The target is vertebrate BRISC and BRCA1-A complex member 2, or a portion of it: LCVCVREQVQYITQGYQKRREYIAAFLSHFGESIAEYDAEGFTKISLLLEGLEFFFMVHIVELPLYFPRDQPTFTFQSVYQYGSTGQPFVQVQKSYPYSPRWDGNEMAKRARVYFEEFSPQFREAAVANGKP

The starting binder is a 124-residue nanobody: QVQLVESGGGLVQAGDSLRVSCAGSGFNFRFLSMGWFRQAPGKEREFVASIDWLGDTNYADSVRGRFTISRDNAESMMYLQMNSLKPEDTAVYYCAASTRVDLEDLIGSPELYWGQGTQVTVSS

This is the structural model for those sequences.
């Protein structure tokens, strides 16, 4: 087995371990709010969260190839409003406070704070731009 | 898109104080980490201070205790209060912003948004 193949396997293994760490931390920190997660590849997790007198979902799908260097995308989904084609209203957040140096637990704690602080803005956007 | 405009630079005497400001505009301004970098003639741009979206601050050792960074999210403003200025503080001061919390580690990264800079000159 050549050195370049071993390095590629090691890189893929480290990515899997980092994704697993992230998902495990979210399971631990969000337990009761977990709607679903990928137990085999650790590539996605979905949360059902409660803000001030409303519920919303956050989907974290297909953690990036170069995680944690590249940050995950959060897709906020309304449970009340729909888009123009009848799908649930969503808002994709690729730019949120993030550090690749955080471990999984810190990433989960920081994500919880962000979801709480952003959710009123998401609710306003869903009411303004979505259809009941 | 983030836009940053600095103001408040000028010429002062050693020991004086000066306050530089950064006006920001853009979607989700309150969720950005913001900071100041500076570049003296012939030198590399260096980190001065940062303040994250929750208000936590960080300072370069050379300015700790003399400079204070602050922000006003309602007015989309960030400030750097510079006290006890020294001739070695002479530089162009740049406002910077990112969604990344670790601004000090991002110098040279495309993930930093930059202002145009404001000149601060401290004469002896």
């Amino acid at each position: 087995l050549c050195v370049c193949v071993r390095e590629q396997v090691q890189y893929i293994t480290q990515g899997y371990q980092k994704r697993r760490e992230y998902i495990a931390a979210f399971l631990s920190h969000f337990g009761e709010s977990i709607a679903e997660y990928d137990a085999e590849g650790f590539t996605k997790i979905s949360l059902l969260l409660e803000g001030l007198e409303f519920f919303f979902m956050v989907h974290i799908v297909e953690l990036p190839l170069y995680f944690p260097r590249d940050q995950p995308t959060f897709t906020f989904q309304s449970v009340y409003q729909y888009g123009s084609t009848g799908q649930p209203f969503v808002q994709v957040q690729k730019s949120y406070p993030y550090s690749p140096r955080w471990d999984g637990n810190e990433m989960a704690k920081r994500a919880r704070v962000y979801f709480e602080e952003f959710s009123p803005q998401f609710r306003e956007a869903a009411v303004a731009n979505g259809k009941p | 898109q983030v836009q940053l405009v600095e103001s408040g630079g000028g010429l002062v005497q050693a020991g004086d104080s000066l306050r530089v400001s950064c006006a920001g505009s853009g979607f989700n301004f309150r969720f950005l980490s913001m900071g100041w970098f500076r570049q003296a003639p012939g030198k590399e741009r260096e980190f001065v201070a940062s303040i994250d979206w929750l208000g936590d601050t960080n300072y370069a050792d050379s300015v700790r205790g003399r400079f204070t960074i602050s922000r006003d999210n309602a007015e989309s403003m960030m400030y750097l209060q510079m006290n006890s200025l020294k001739p070695e503080d002479t530089a162009v001061y740049y406002c910077a912003a990112s969604t990344r919390v670790d601004l000090e580690d991002l110098i040279g990264s495309p993930e930093l948004y930059w202002g145009q800079g404001t000149q601060v000159t401290v004469s002896s």

The site combines a target loop, running from S95 to W102, with a neighbouring helix that carries V113, Y114, E117, F118 and Q121. The nanobody's CDR1 and CDR2 rest on the helix and on target P97, while CDR3 follows the loop and reaches target R69 and Q71. Residues are numbered sequentially along each chain, without an antibody numbering scheme. Nothing here is measured: the structures and the effects on binding are all computational predictions.

We begin in CDR3 with T99V. The threonine lies against target S95 and Y96, and its backbone hydrogen-bonds to that of target Y98. The short version: binding is likely worse. The mutant cannot be placed reliably on the target. Valine has nearly the shape of threonine, so the missing hydroxyl is the natural suspect.

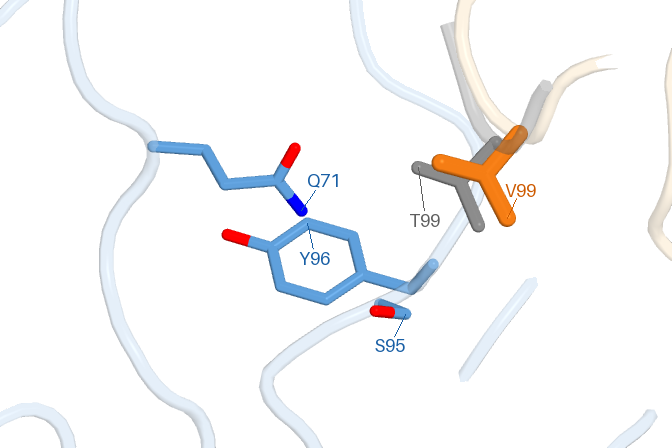
T99V beside target Q71, S95 and Y96, with the old side chain in gray, the new one in orange and target residues in blue. Only one of the repeated predictions is pictured each time, with dashes for its possible hydrogen bonds; the text counts only contacts that most of the models share.

D52E lengthens a CDR2 aspartate that only grazes target R110. Against the parent sequence, this mutant wins on predicted affinity. The glutamate forms a salt bridge with R110, presumably because the extra methylene brings its carboxylate within reach. Binder N28 loses a hydrogen bond to target Q121, but the balance is favorable, and D52E joins the parent sequence.

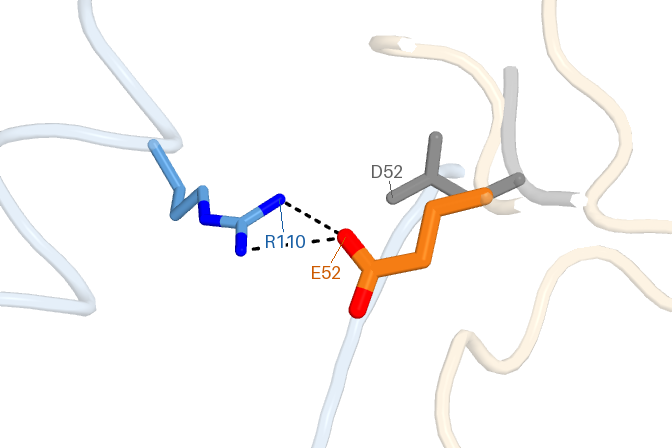
D52E and target R110.

F31Y adds a hydroxyl to the CDR1 ring that nestles among target P97, Y114, E117 and F118. According to the structural model, it decreases binding. The tyrosine keeps P97, Y114 and F118 but no longer packs against E117. This largely nonpolar pocket may have trouble accommodating the added bulk and polarity.

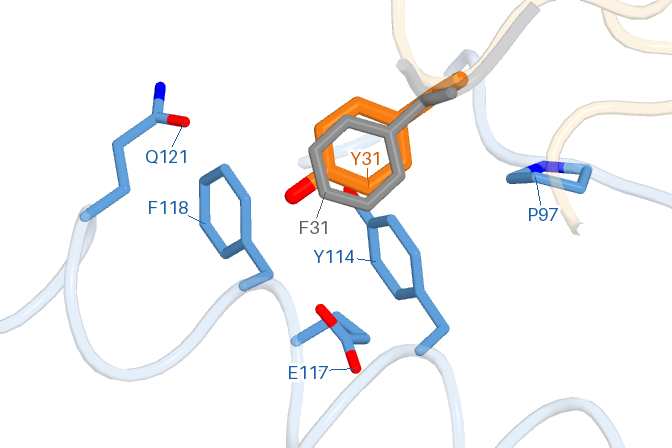
F31Y among target P97, Y114, E117, F118 and Q121.

E52Y puts an aromatic ring in place of the binder glutamate paired with target R110. This mutant is predicted to be a much weaker binder than the parent sequence, and no dependable binding mode emerges. Tyrosine cannot make the salt bridge, and since even the short aspartate is tolerated here, its bulk probably adds to the damage.

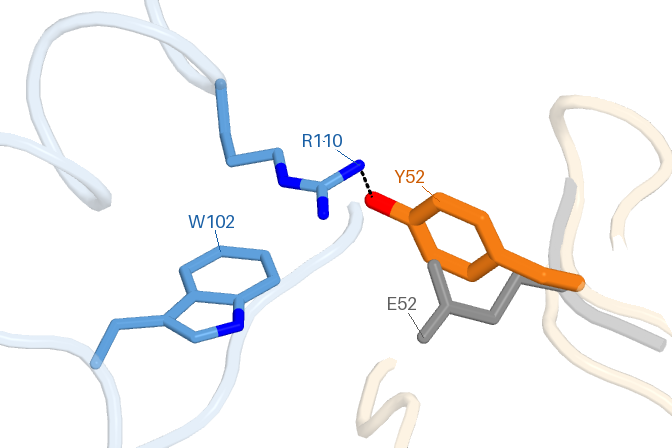
E52Y near target W102 and R110.

F31I brings a branched aliphatic side chain to the pocket where the binder's phenylalanine meets target P97, Y114, E117 and F118. In short, binding is likely unchanged, so F31 stays. Isoleucine holds only P97 and Y114, while binder L54 picks up target R110. An aromatic ring seems dispensable, provided the replacement sits well against the proline and tyrosine.

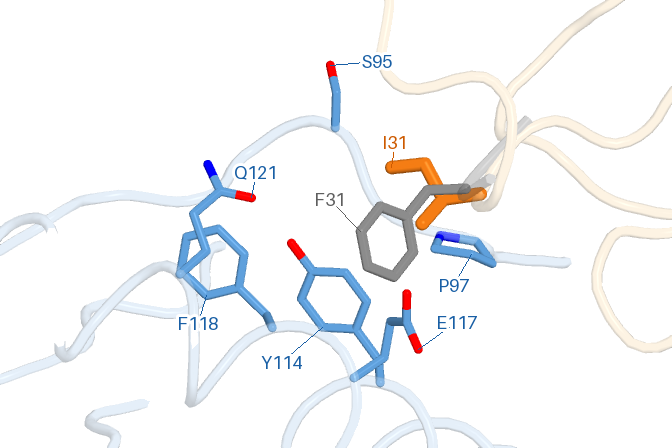
F31I with target S95, P97, Y114, E117, F118 and Q121.

W53N shrinks the CDR2 tryptophan that covers target P97, V113, Y114 and E117. Set against the parent sequence, it ties on predicted affinity and is not kept. Asparagine touches only P97, and binder L54 trades target V113 for R110. The contacts do not explain why giving up so much packing costs so little.

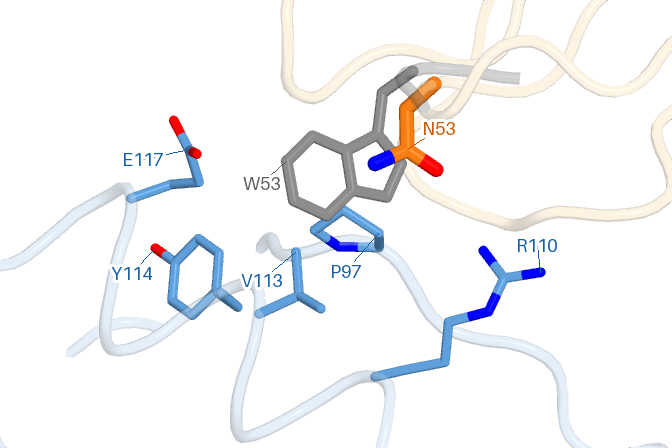
W53N with target P97, R110, V113, Y114 and E117.

R30H replaces the CDR1 arginine that forms a salt bridge with target E117. In the model, binding is essentially unaffected, and the parent sequence stands. Histidine finds no lasting partner, although binder N28 regains its hydrogen bond to target Q121. The salt bridge may be worth little, as is common for ion pairs that compete with water.

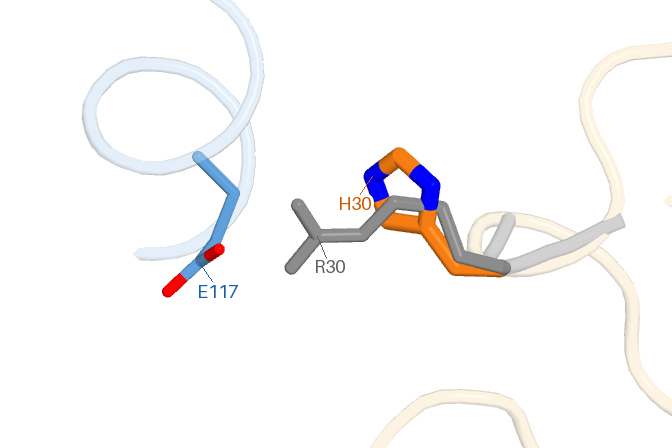
R30H and target E117.

V101T makes a CDR3 side chain more polar. In the parent sequence, this valine contacts target P97, S99 and W102 and shares a backbone hydrogen bond with target Y98. The mutant is predicted to bind no differently, so valine remains. Threonine keeps the backbone bond and W102 but lets go of P97 and S99, and the bond from binder N28 to target Q121 returns. The preserved backbone pairing and branched shape may be what matter most.

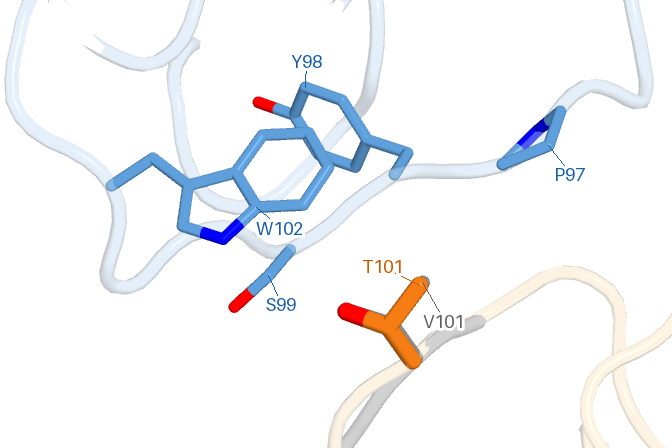
V101T beside target P97, Y98, S99 and W102.

F31L tries leucine where the binder's ring packs against target P97, Y114, E117 and F118. The upshot is likely much worse binding, with no well-defined complex. Leucine is an isomer of the tolerated isoleucine, so hydrophobicity and size cannot be the whole story. The position of the branch may matter, though there are no contacts to check that against.

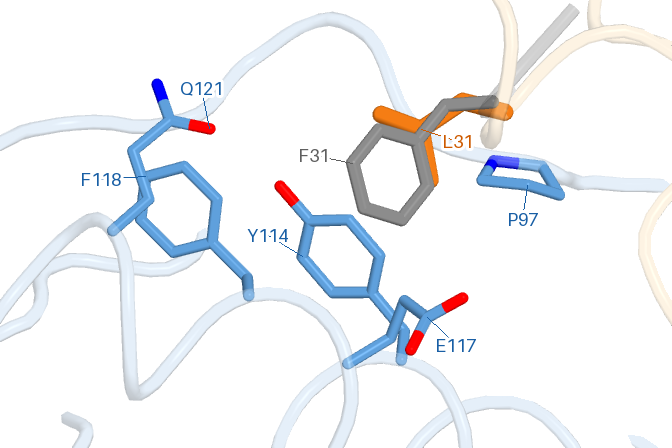
F31L among target P97, Y114, E117, F118 and Q121.

D105E extends the CDR3 aspartate that is salt-bridged to target R101. On predicted affinity it draws level with the parent sequence, which is retained. The glutamate merely packs against R101, while binder D102 takes over the salt bridge and binder N28 bonds to target Q121. With another carboxylate nearby, the arginine appears able to switch partners at little cost.

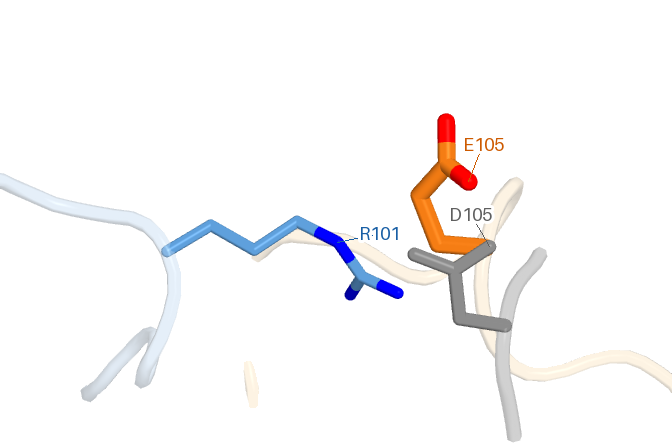
D105E and target R101.

D105H removes the negative charge from that same binder position, opposite target R101. The model leaves binding about where it was, and D105 stays. Histidine both hydrogen-bonds to the arginine and lies against it, and binder N28 again reaches target Q121. A neutral polar partner for R101 apparently serves about as well as an acid.

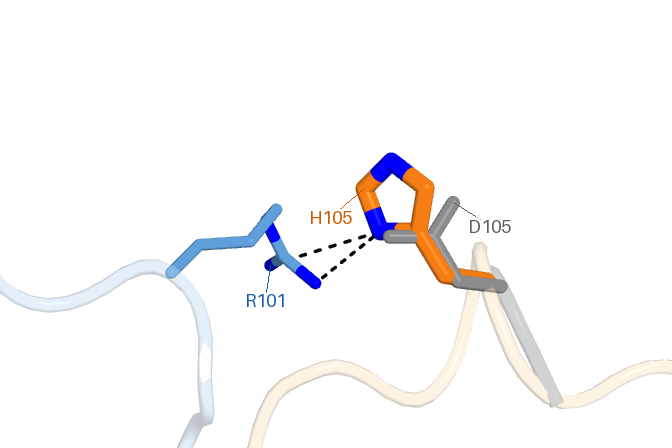
D105H and target R101.

F31M offers a flexible chain in place of the binder ring held by target P97, Y114, E117 and F118. This mutant is expected to bind far more weakly than the parent sequence, and its position on the target is uncertain. With phenylalanine and isoleucine accepted, tyrosine worse, and leucine and methionine much worse, the pocket seems to select for particular nonpolar shapes.

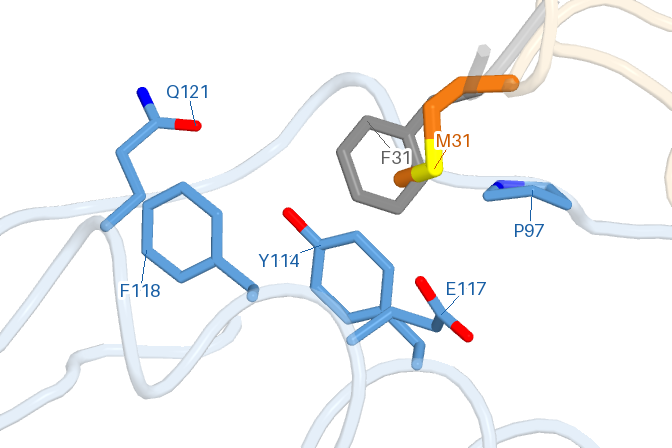
F31M among target P97, Y114, E117, F118 and Q121.

R30Q substitutes a neutral amide for the binder arginine paired with target E117. In brief, likely no change, and the arginine is kept. Glutamine only brushes target Q121, to which binder N28 hydrogen-bonds once more. As with histidine, the result suggests that the E117 salt bridge is expendable.

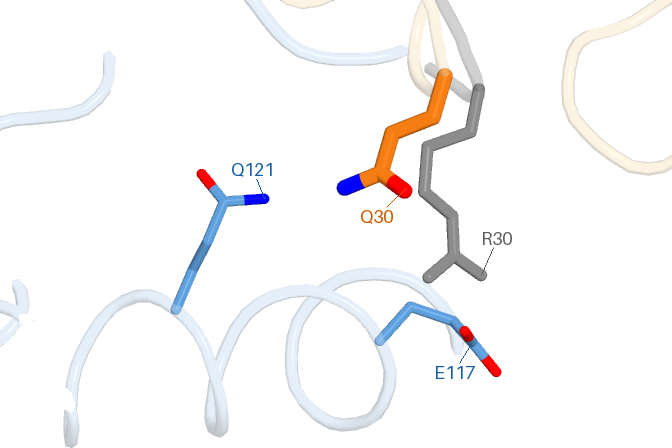
R30Q near target E117 and Q121.

D102Y changes a CDR3 aspartate that makes only glancing contact with target Y98, S99, P100 and R101. Against the parent sequence, it wins on predicted affinity by a wide margin. The tyrosine packs against target S99, R101 and W102 and hydrogen-bonds to W102. Binder V101 also gains packing on target Y98, and binder N28 recovers target Q121, though that bond appears in several neutral mutants too. The gain most likely comes from a broad ring filling space along the loop that aspartate left unused. D102Y is carried forward alongside D52E.

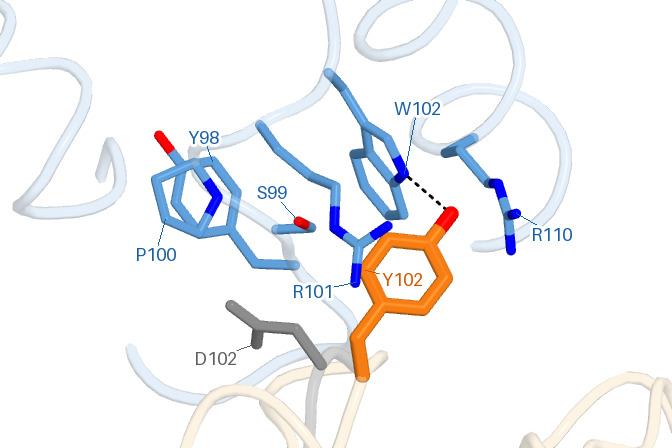
D102Y with target Y98, S99, P100, R101, W102 and R110.

T99V now comes up in this new parent sequence, where the binder's threonine hydrogen-bonds to target S95, packs on Y96 and pairs with the Y98 backbone. According to the model, the mutation decreases binding here as well, so threonine stays. This time the complex is defined: valine keeps the backbone bond and rests against S95, but loses the S95 hydrogen bond and the Y96 contact. That supports a role for the hydroxyl.

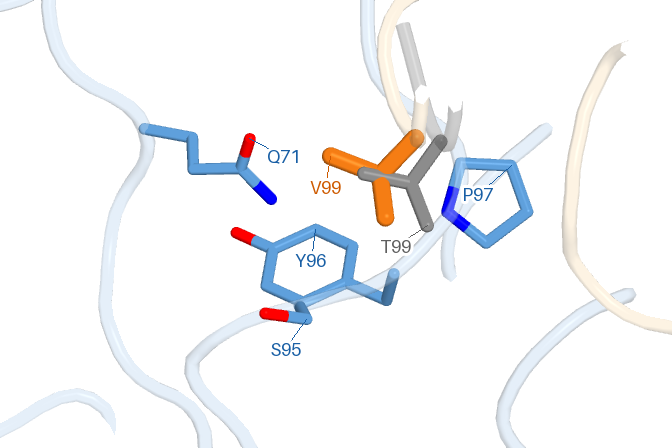
T99V beside target Q71, S95, Y96 and P97.

Y102Q exchanges the binder tyrosine, which lies on target S99, R101 and W102 and hydrogen-bonds to the tryptophan, for an amide. The mutant is a much weaker predicted binder than the parent sequence. Glutamine makes only a hydrogen bond to target S99. Binder V101 loses its packing on target P97 and Y98, and new packing of binder D105 on target R101 does not compensate. The ring therefore seems to help seat its neighbour as well as make contacts of its own.

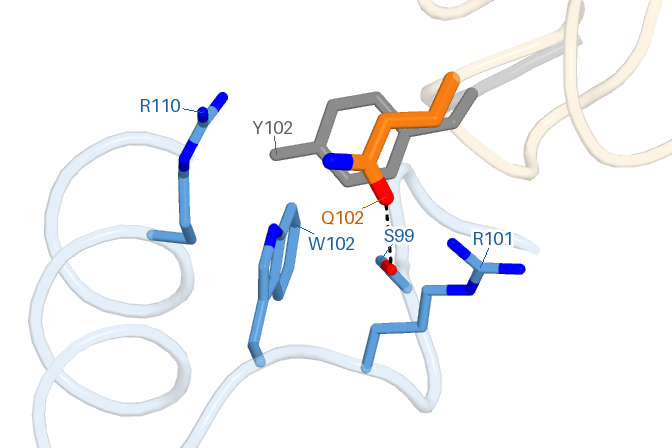
Y102Q with target S99, R101, W102 and R110.

Y102R places a long, positively charged side chain where the binder's tyrosine meets target S99, R101 and W102. The verdict is likely much worse binding, and the model settles on no convincing arrangement. Arginine gives up the aromatic ring and probably brings its charge close to target R101 and R110, where repulsion would be expected.

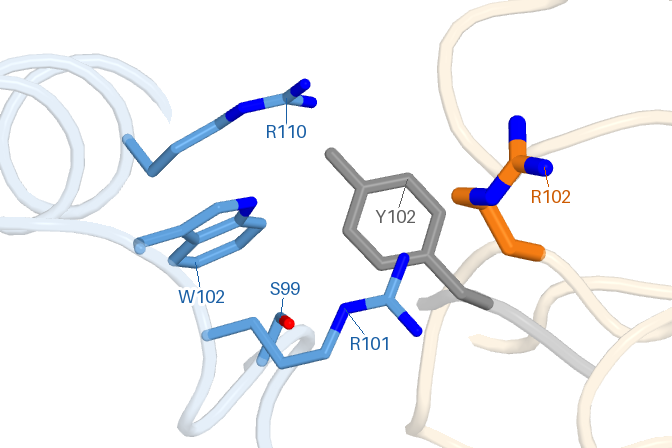
Y102R with target S99, R101, W102 and R110.

The best design is D52E/D102Y, which has a confidently modelled interface and is predicted to bind far better than the starting nanobody: QVQLVESGGGLVQAGDSLRVSCAGSGFNFRFLSMGWFRQAPGKEREFVASIEWLGDTNYADSVRGRFTISRDNAESMMYLQMNSLKPEDTAVYYCAASTRVYLEDLIGSPELYWGQGTQVTVSS

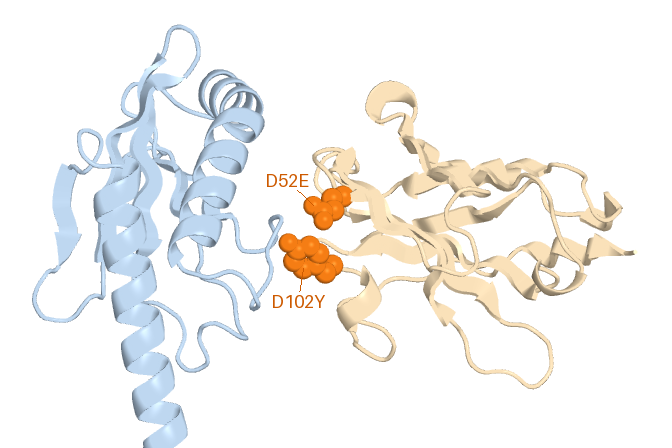
The final complex, with the target in pale blue, the binder in pale orange and the side chains of D52E/D102Y as orange spheres.

The predictions favor a binder that follows the target's S95 to W102 loop closely and also engages the helix. Along the loop, they favor tyrosine at binder position 102, against target S99, R101 and W102, and threonine at 99, whose hydroxyl can reach target S95. Binder residues 99 and 101 pair with the target's Y98 backbone, and either valine or threonine suits 101. On the helix, binder position 52 does best with glutamate, long enough to reach target R110. Position 31 wants a well-fitting nonpolar side chain, phenylalanine or isoleucine, against target P97 and Y114.

The models advise against aspartate, glutamine or arginine at 102, valine at 99, tyrosine at 52, and tyrosine, leucine or methionine at 31. Binder R30, W53 and D105 make attractive contacts yet tolerate the replacements tried, one at a time, so these look like the positions with the most freedom.